Scientist: What surface of the target does the binder cover?

Colleague: A largely nonpolar patch of loops and short helical stretches, with charged residues at its edges, on the Bacteroidota tRNA methyltransferase MnmD. The minibinder lays two helices across it. Every structure and binding effect we discuss is computed, not measured.

Scientist: The target sequence is MFDLLEIYTTVTGEKTLYIPEIDETYHSRNGAISESLHVFIHEGLNRIISDRISTVNIFEVGFGTGLNALITSLESDKQEIKTFFHTVEPYPVGLEYLKQLNYGTLLNSTDIFQSIHACVWEAEEKITPRFRLKKSMDQLENITLESNFYHCIFFDAFAPKKQPELWNASIFQKLYDALQIGGVLTTYSAAGQLKRDLKSVGFKLEHPPGANGKREMTVAIK

The starting binder, our first reference, is MDPAEFNKLQSKFFRKQYKLAYKEAESHKGNPSEYALWLRIAEQFLSIARYFYNRYLRYKRLERR

Backbone model:
Amino acid sequence: MFDLLEIYTTVTGEKTLYIPEIDETYHSRNGAISESLHVFIHEGLNRIISDRISTVNIFEVGFGTGLNALITSLESDKQEIKTFFHTVEPYPVGLEYLKQLNYGTLLNSTDIFQSIHACVWEAEEKITPRFRLKKSMDQLENITLESNFYHCIFFDAFAPKKQPELWNASIFQKLYDALQIGGVLTTYSAAGQLKRDLKSVGFKLEHPPGANGKREMTVAIK
Amino acid sequence: MDPAEFNKLQSKFFRKQYKLAYKEAESHKGNPSEYALWLRIAEQFLSIARYFYNRYLRYKRLERR
Repeated sequence: MFDLLEIYTTVTGEKTLYIPEIDETYHSRNGAISESLHVFIHEGLNRIISDRISTVNIFEVGFGTGLNALITSLESDKQEIKTFFHTVEPYPVGLEYLKQLNYGTLLNSTDIFQSIHACVWEAEEKITPRFRLKKSMDQLENITLESNFYHCIFFDAFAPKKQPELWNASIFQKLYDALQIGGVLTTYSAAGQLKRDLKSVGFKLEHPPGANGKREMTVAIK
Repeated sequence: MDPAEFNKLQSKFFRKQYKLAYKEAESHKGNPSEYALWLRIAEQFLSIARYFYNRYLRYKRLERR
């Protein structure tokens, strides 16, 4: 847990959190909602959706502000697909910062956003008719994941330079094992070491354009 | 930082967040649905505080070994 957080307003008006200690934001400074939609919905969830899947099982590394959970719940309704969203967060955001986040207002979904944060920890809860959420409070390395269960992983940890303990082959092996065959892991990062580590555990990689004008992101396929 | 001390500090922080969320709920007492929702949010902060306190106790027991 970092001692001090600050509110940072992105270019597109989203309120996000900034961590001065490591010079890092919870979301892209150039657009939090657009990044989530591109990296996790377009390049993640949308690659998985199929008539053969009744519920898409999603694992998220880094619940953070709850933005990806909110966007996924809205996409579940919009696309008429059931989703189970399992997220891990060792250091939940405190109330003073939670109250300053404006994603519910920006996405006309304040009740859903509040329900995501009101959701109990360590148990599955239906948030909307098509979206179920489970929040696990622990470090990813300590959590046991069911093998061959998830269709999609949102890897939304802080940058590799800032949080290197999550960006290594051991963690990626755990995530690889948890994915079904054909499942995908998506992340905003295109770092060379990331690509090498993902390949080393068995992923095949794609490098689509990144969000918000970034040249590249990473999609890892089991 | 010492693992026991870290968990103790996190527990104290989230007990404060619980108290603040409870006050937020009280500011909505004229709106039953908002009141109930903020009470649930407060309950989650108390649950988080309890989680860290239990971890603090585990680390303290390990230090005695």

Take the first round, F6L with E24Q. Does it raise, lower or preserve binding?

Colleague: It lowers predicted binding sharply, leaving no reliable pose. In the binder's first helix, F6 rests against the target's M1 and Y91, and E24 forms a salt bridge with the target's K99. Leucine offers less surface and glutamine lacks the charge, so either loss could matter.

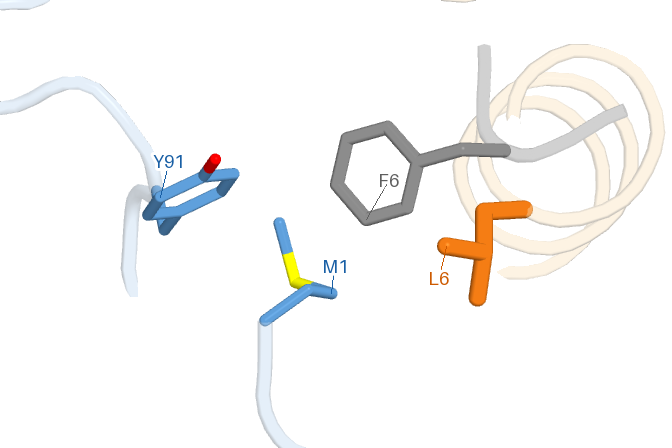
F6L near target M1 and Y91, with the old side chain gray, the new one orange and target residues blue. Only one of the repeated predictions is pictured each time, with dashes for its possible hydrogen bonds; some don't hold up in repeat predictions, and the text doesn't count them.

Scientist: Does the Q10H, A21V and Y51H variant bind less well than the reference?

Colleague: Yes, far less well by prediction, and its placement is uncertain. Q10 only grazes the target's M1, but A21 sits against target L95, where valine might crowd. Y51, in the second helix, touches target M137 and hydrogen-bonds to its backbone, which a shorter histidine might not reach. These causes can't be separated.

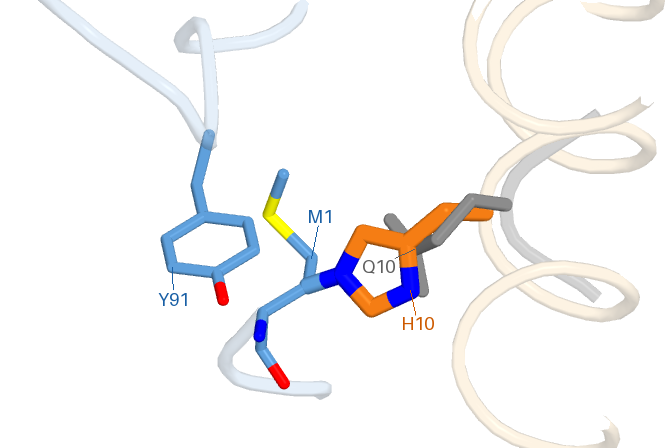
Q10H with target M1 and Y91.

Scientist: Is Q17N with E63A favourable for binding?

Colleague: Yes, it's predicted to be favourable, and both changes enter the reference. Q17 lies against the target's G94 and hydrogen-bonds to the L95 backbone. The shorter asparagine keeps that bond and nestles against L95 itself, perhaps a snugger fit. Position 63 has no lasting target contact either way, though its contribution can't be excluded.

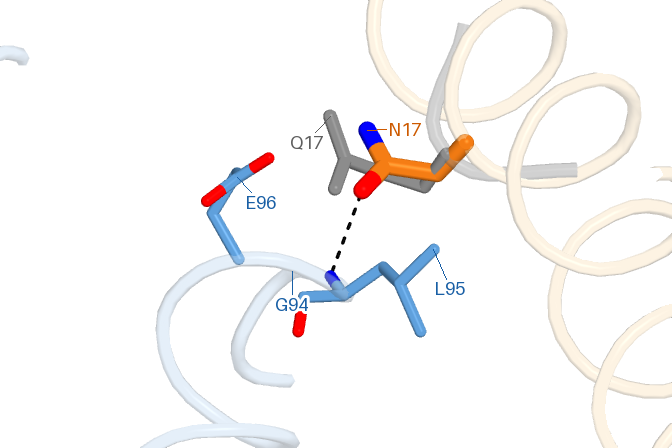
Q17N with target G94, L95 and E96.

Scientist: Assume L37Y is introduced. Is binding predicted to drop?

Colleague: No, it's predicted to rise, so Y37 is carried forward. Leucine in this second-helix position touches the target's Q114, while tyrosine reaches A118 too, plausibly covering more of that helix with its ring. The binder's E34 gains a hydrogen bond to Q114, and its I41 meets target L98. The improvement comes despite binder R40 losing its hydrogen bond to A118 and its salt bridge to E125.

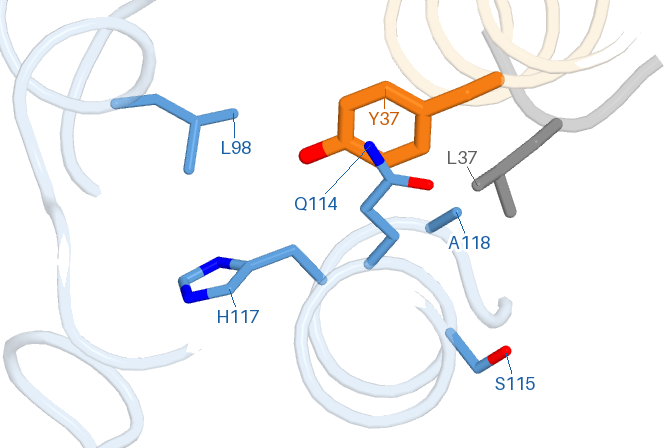
L37Y with target L98, Q114, S115, H117 and A118.

Scientist: Briefly, how do A21V, Y51R and F52Y together change binding?

Colleague: They erode it severely in the prediction, with no dependable pose. A21 contacts the target's L95, Y51 contacts M137, and F52 brushes P90 and M137. Arginine would put a charge beside that methionine, and tyrosine adds a hydroxyl. Both variants carrying A21V also replace Y51, so neither position can be singled out.

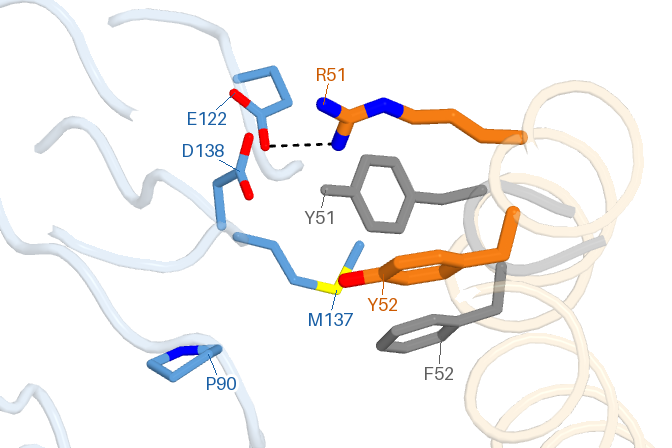
F52Y and Y51R with target P90, E122, M137 and D138.

Scientist: Consider P3K with I41L. Does binding go up, go down or hold?

Colleague: It holds in the model, and the reference stays. Position 3 makes no stable target contact with either residue. I41 touches the target's L98, H117 and A118, and leucine, similarly sized and nonpolar, keeps the first two. Elsewhere, R40 regains its salt bridge to target E125 while E34 loses its bond to Q114, so gains and losses may cancel.

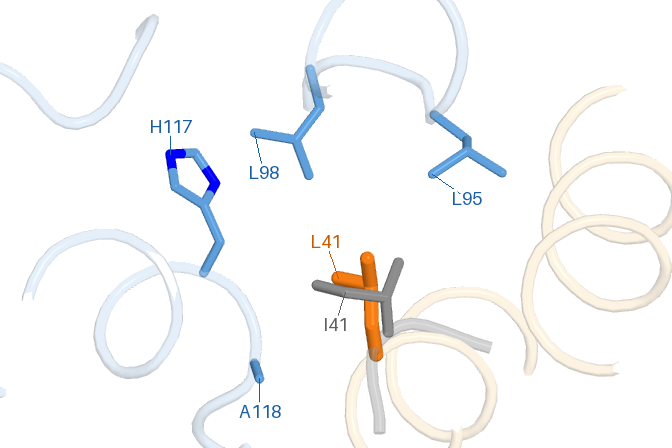
I41L with target L95, L98, H117 and A118.

Scientist: Does P3K alone bind less well than the reference?

Colleague: No, it's predicted to bind about as well, and it isn't kept. Like the proline, the lysine finds no steady partner on the target. That suggests I41L is also roughly neutral in the previous round.

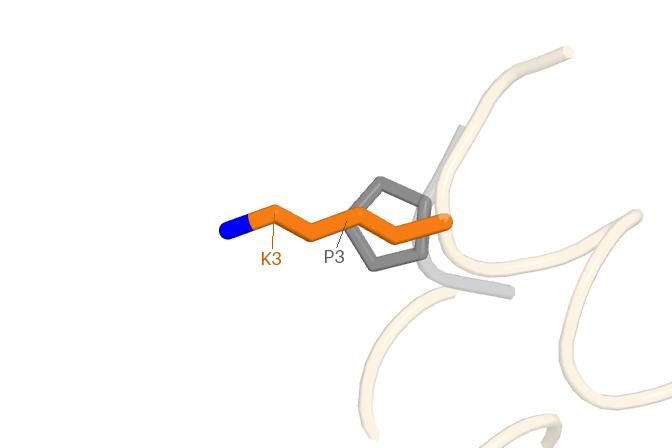
P3K, with no target residue near enough to be drawn.

Scientist: Would you call F45Y with I48D a favourable change?

Colleague: No, it's strongly unfavourable by prediction. In the second helix, F45 covers the target's G94 and L95, and I48 fits against P92, W121 and M137. The pose moves, and Y45 merely skims L95, L98 and H117. D48 touches V120 and W121 and hydrogen-bonds to the W121 backbone, but leaves P92 and M137. A charge is probably costly on this nonpolar patch, though the added hydroxyl may share the blame.

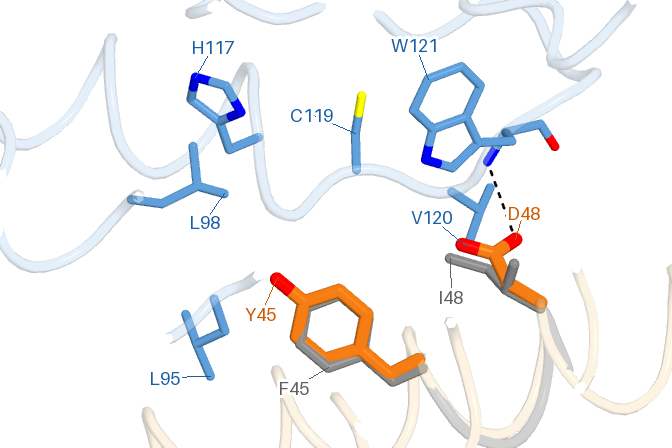
I48D and F45Y, with the old binder laid onto the new pose, beside target L95, L98, H117, C119, V120 and W121.

Scientist: Suppose Q10M goes in. Is a drop predicted?

Colleague: No, binding is predicted to stay level, so the reference keeps Q10. Glutamine makes glancing contact with the target's M1, whereas methionine settles against target F2. That nonpolar pairing at the very start of the target chain apparently adds little.

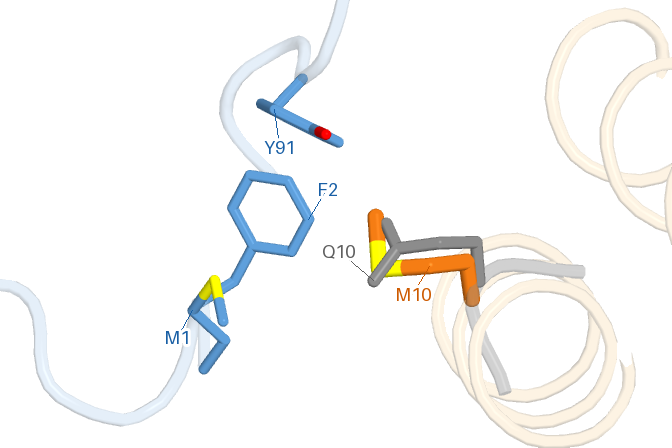
Q10M with target M1, F2 and Y91.

Scientist: What do L20I, I48Y and Y51T do to binding?

Colleague: They greatly weaken predicted binding, and no trustworthy pose emerges. L20 by now only brushes the target's L95. Tyrosine may be too bulky for I48's place among target P92, W121 and M137, and threonine may be too short to replace Y51 against M137. The three effects remain tangled.

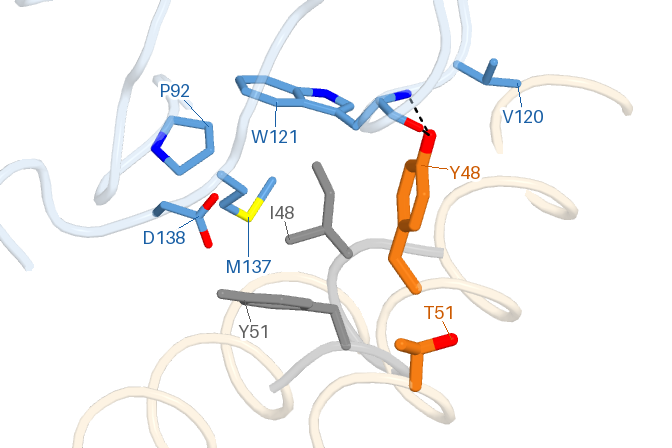
I48Y and Y51T with target P92, V120, W121, M137 and D138.

Scientist: Consider I48T by itself. Does it raise, lower or preserve binding?

Colleague: It lowers predicted binding steeply, and the binder can't be placed with confidence. Threonine is branched like isoleucine, but smaller and partly polar. In this reference, the nonpolar contact with the target's P92, W121 and M137 seems hard to spare.

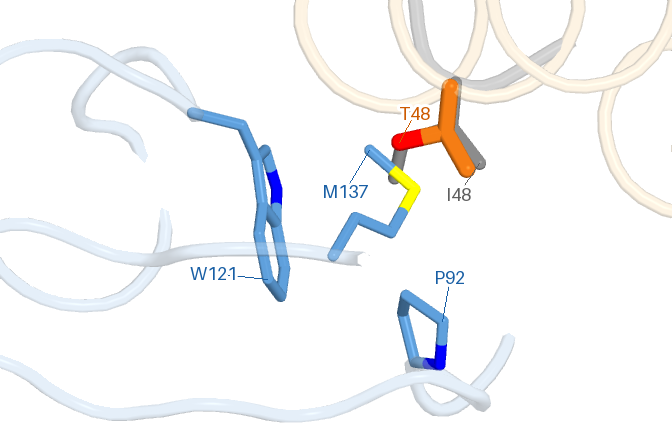
I48T, with the variant laid onto the earlier design's pose, beside target P92, W121 and M137.

Scientist: Does the D2S, I48T and F52M variant bind less well than the reference?

Colleague: No, it's predicted to bind better, and all three changes are carried forward. T48 retains only the target's W121, but M52 lies against M137, which F52 only grazed. The binder's F6 also gains target P90, D138 and Q139. Position 2, in a loop, has no steady contact before or after.

Scientist: How does that fit with I48T alone?

Colleague: The effect of threonine evidently depends on D2S, F52M or both. Flexible methionine may take over the contact with M137 that isoleucine supplied, but that's an inference, since F52M isn't tested alone.

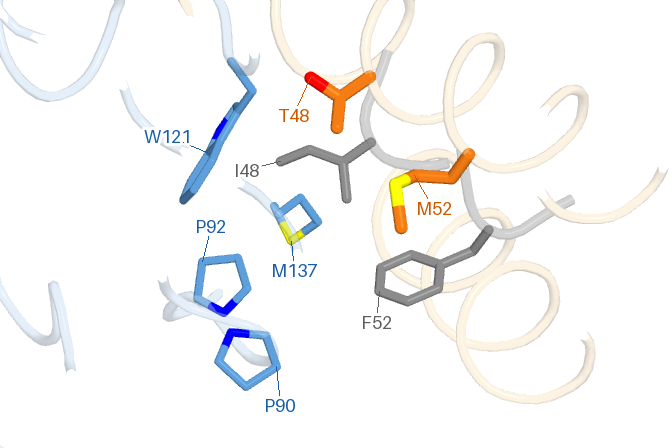
I48T and F52M with target P90, P92, W121 and M137.

Scientist: Is F45W favourable for binding?

Colleague: It's neutral in the prediction and isn't adopted. In this reference, F45 only skims the target's L95 and L98, while the larger tryptophan presses against both and G94. The binder's E34 regains its bond to target Q114, but A21 loses L95. There seems to be room for a bigger ring, with no net benefit.

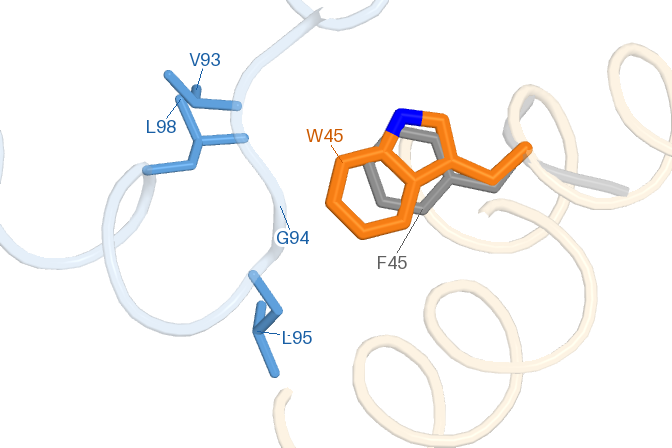
F45W with target V93, G94, L95 and L98.

Scientist: If W38Y is introduced, is binding predicted to drop?

Colleague: No, it's predicted to stay level, and W38 remains. Tryptophan in the second helix spans the target's L95, L98 and K99, and tyrosine keeps L95 and K99. The binder's I41 also loses L98, while Q44 picks up target A118 and V120. Either ring appears able to cover the leucine and the lysine's hydrocarbon stem.

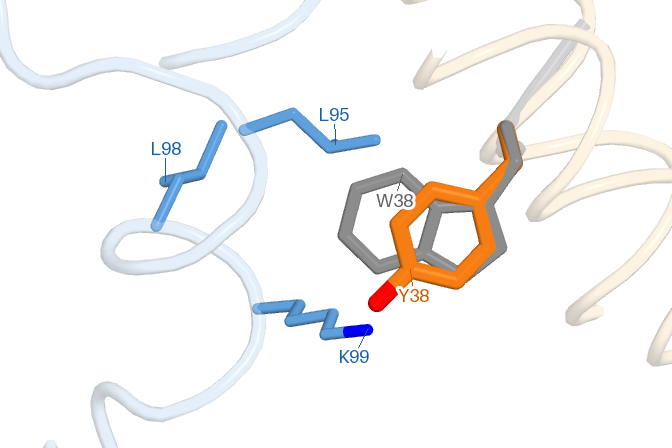
W38Y with target L95, L98 and K99.

Scientist: How does F6Q with R40F change binding?

Colleague: It erodes predicted binding badly, leaving the pose unresolved. F6 lies against the target's P90, Y91, D138 and Q139, and R40 against A118. Glutamine gives up a broad aromatic face, and phenylalanine removes a flexible, charged side chain. Both variants replacing F6 fare poorly, which hints that the ring matters, but each carries a second change.

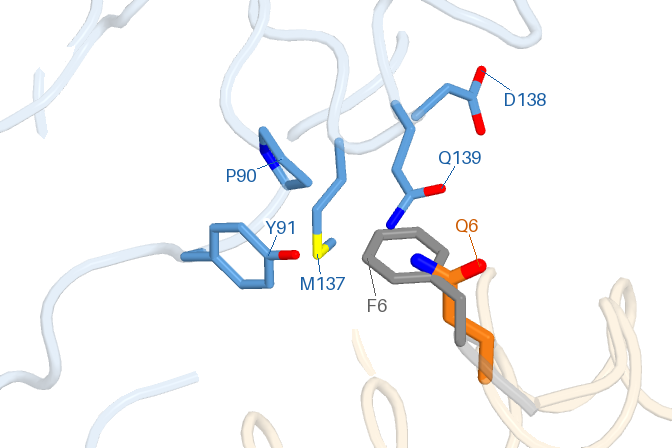
F6Q with target P90, Y91, M137, D138 and Q139.

Scientist: Consider P3K with I41L on the present reference. Is binding raised, lowered or preserved?

Colleague: Preserved, by prediction, so neither is kept. P3 now grazes the target's Q139 and N142, and lysine leans on N142. L41 keeps target A118 but gives up L98 and H117, and the binder's W38 loses L98. The contacts don't explain why those losses cost so little.

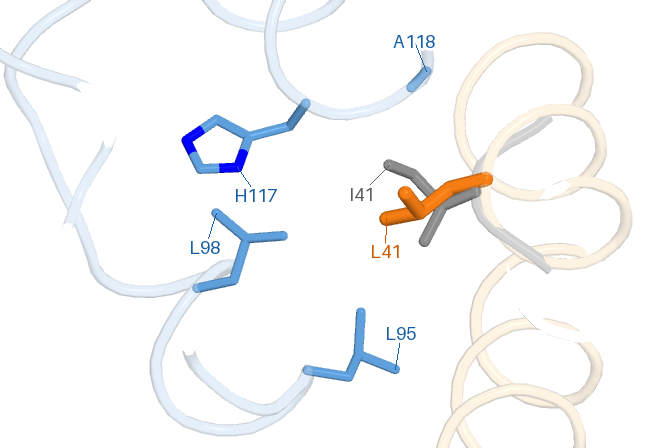
I41L with target L95, L98, H117 and A118.

Scientist: Which design comes out best overall?

Colleague: The one carrying D2S, Q17N, L37Y, I48T, F52M and E63A. It's predicted to bind far better than the start, with a confidently modelled interface. Its sequence is MSPAEFNKLQSKFFRKNYKLAYKEAESHKGNPSEYAYWLRIAEQFLSTARYMYNRYLRYKRLARR

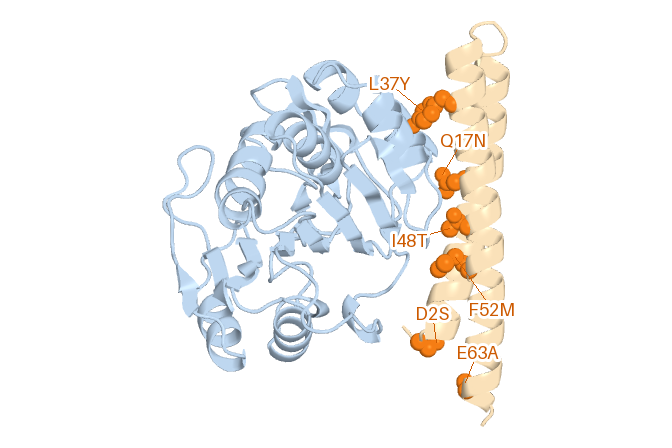
The whole final complex, with the target pale blue, the binder pale orange and side chains that differ from the start as orange spheres.

Scientist: So what does this target want from a binder?

Colleague: The predictions favor broad nonpolar cover with well-placed polar partners. From the binder's first helix, F6, F13 and F14 lay aromatic rings along the target's P90 to G94 loop. N17 bonds to the target's L95 backbone, small A21 sits against L95, and acidic E24 pairs with K99.

In the second helix, they favor tyrosine at 37 over the target's Q114 and A118, tryptophan or tyrosine at 38, isoleucine or leucine at 41, and phenylalanine or tryptophan at 45. The binder's Q44 hydrogen-bonds to target H117 and W121, and R55 forms salt bridges with E122 and D138, though neither is varied. Target M137 seems to want a nonpolar partner, such as I48 or M52.

They argue against threonine at 48 without its accompanying changes. Aspartate or tyrosine there, valine at 21, and replacing F6 or Y51 also look risky, though that evidence comes only from combined changes. Extra contacts alone, as at 3, 10 and 45, bring no clear predicted gain.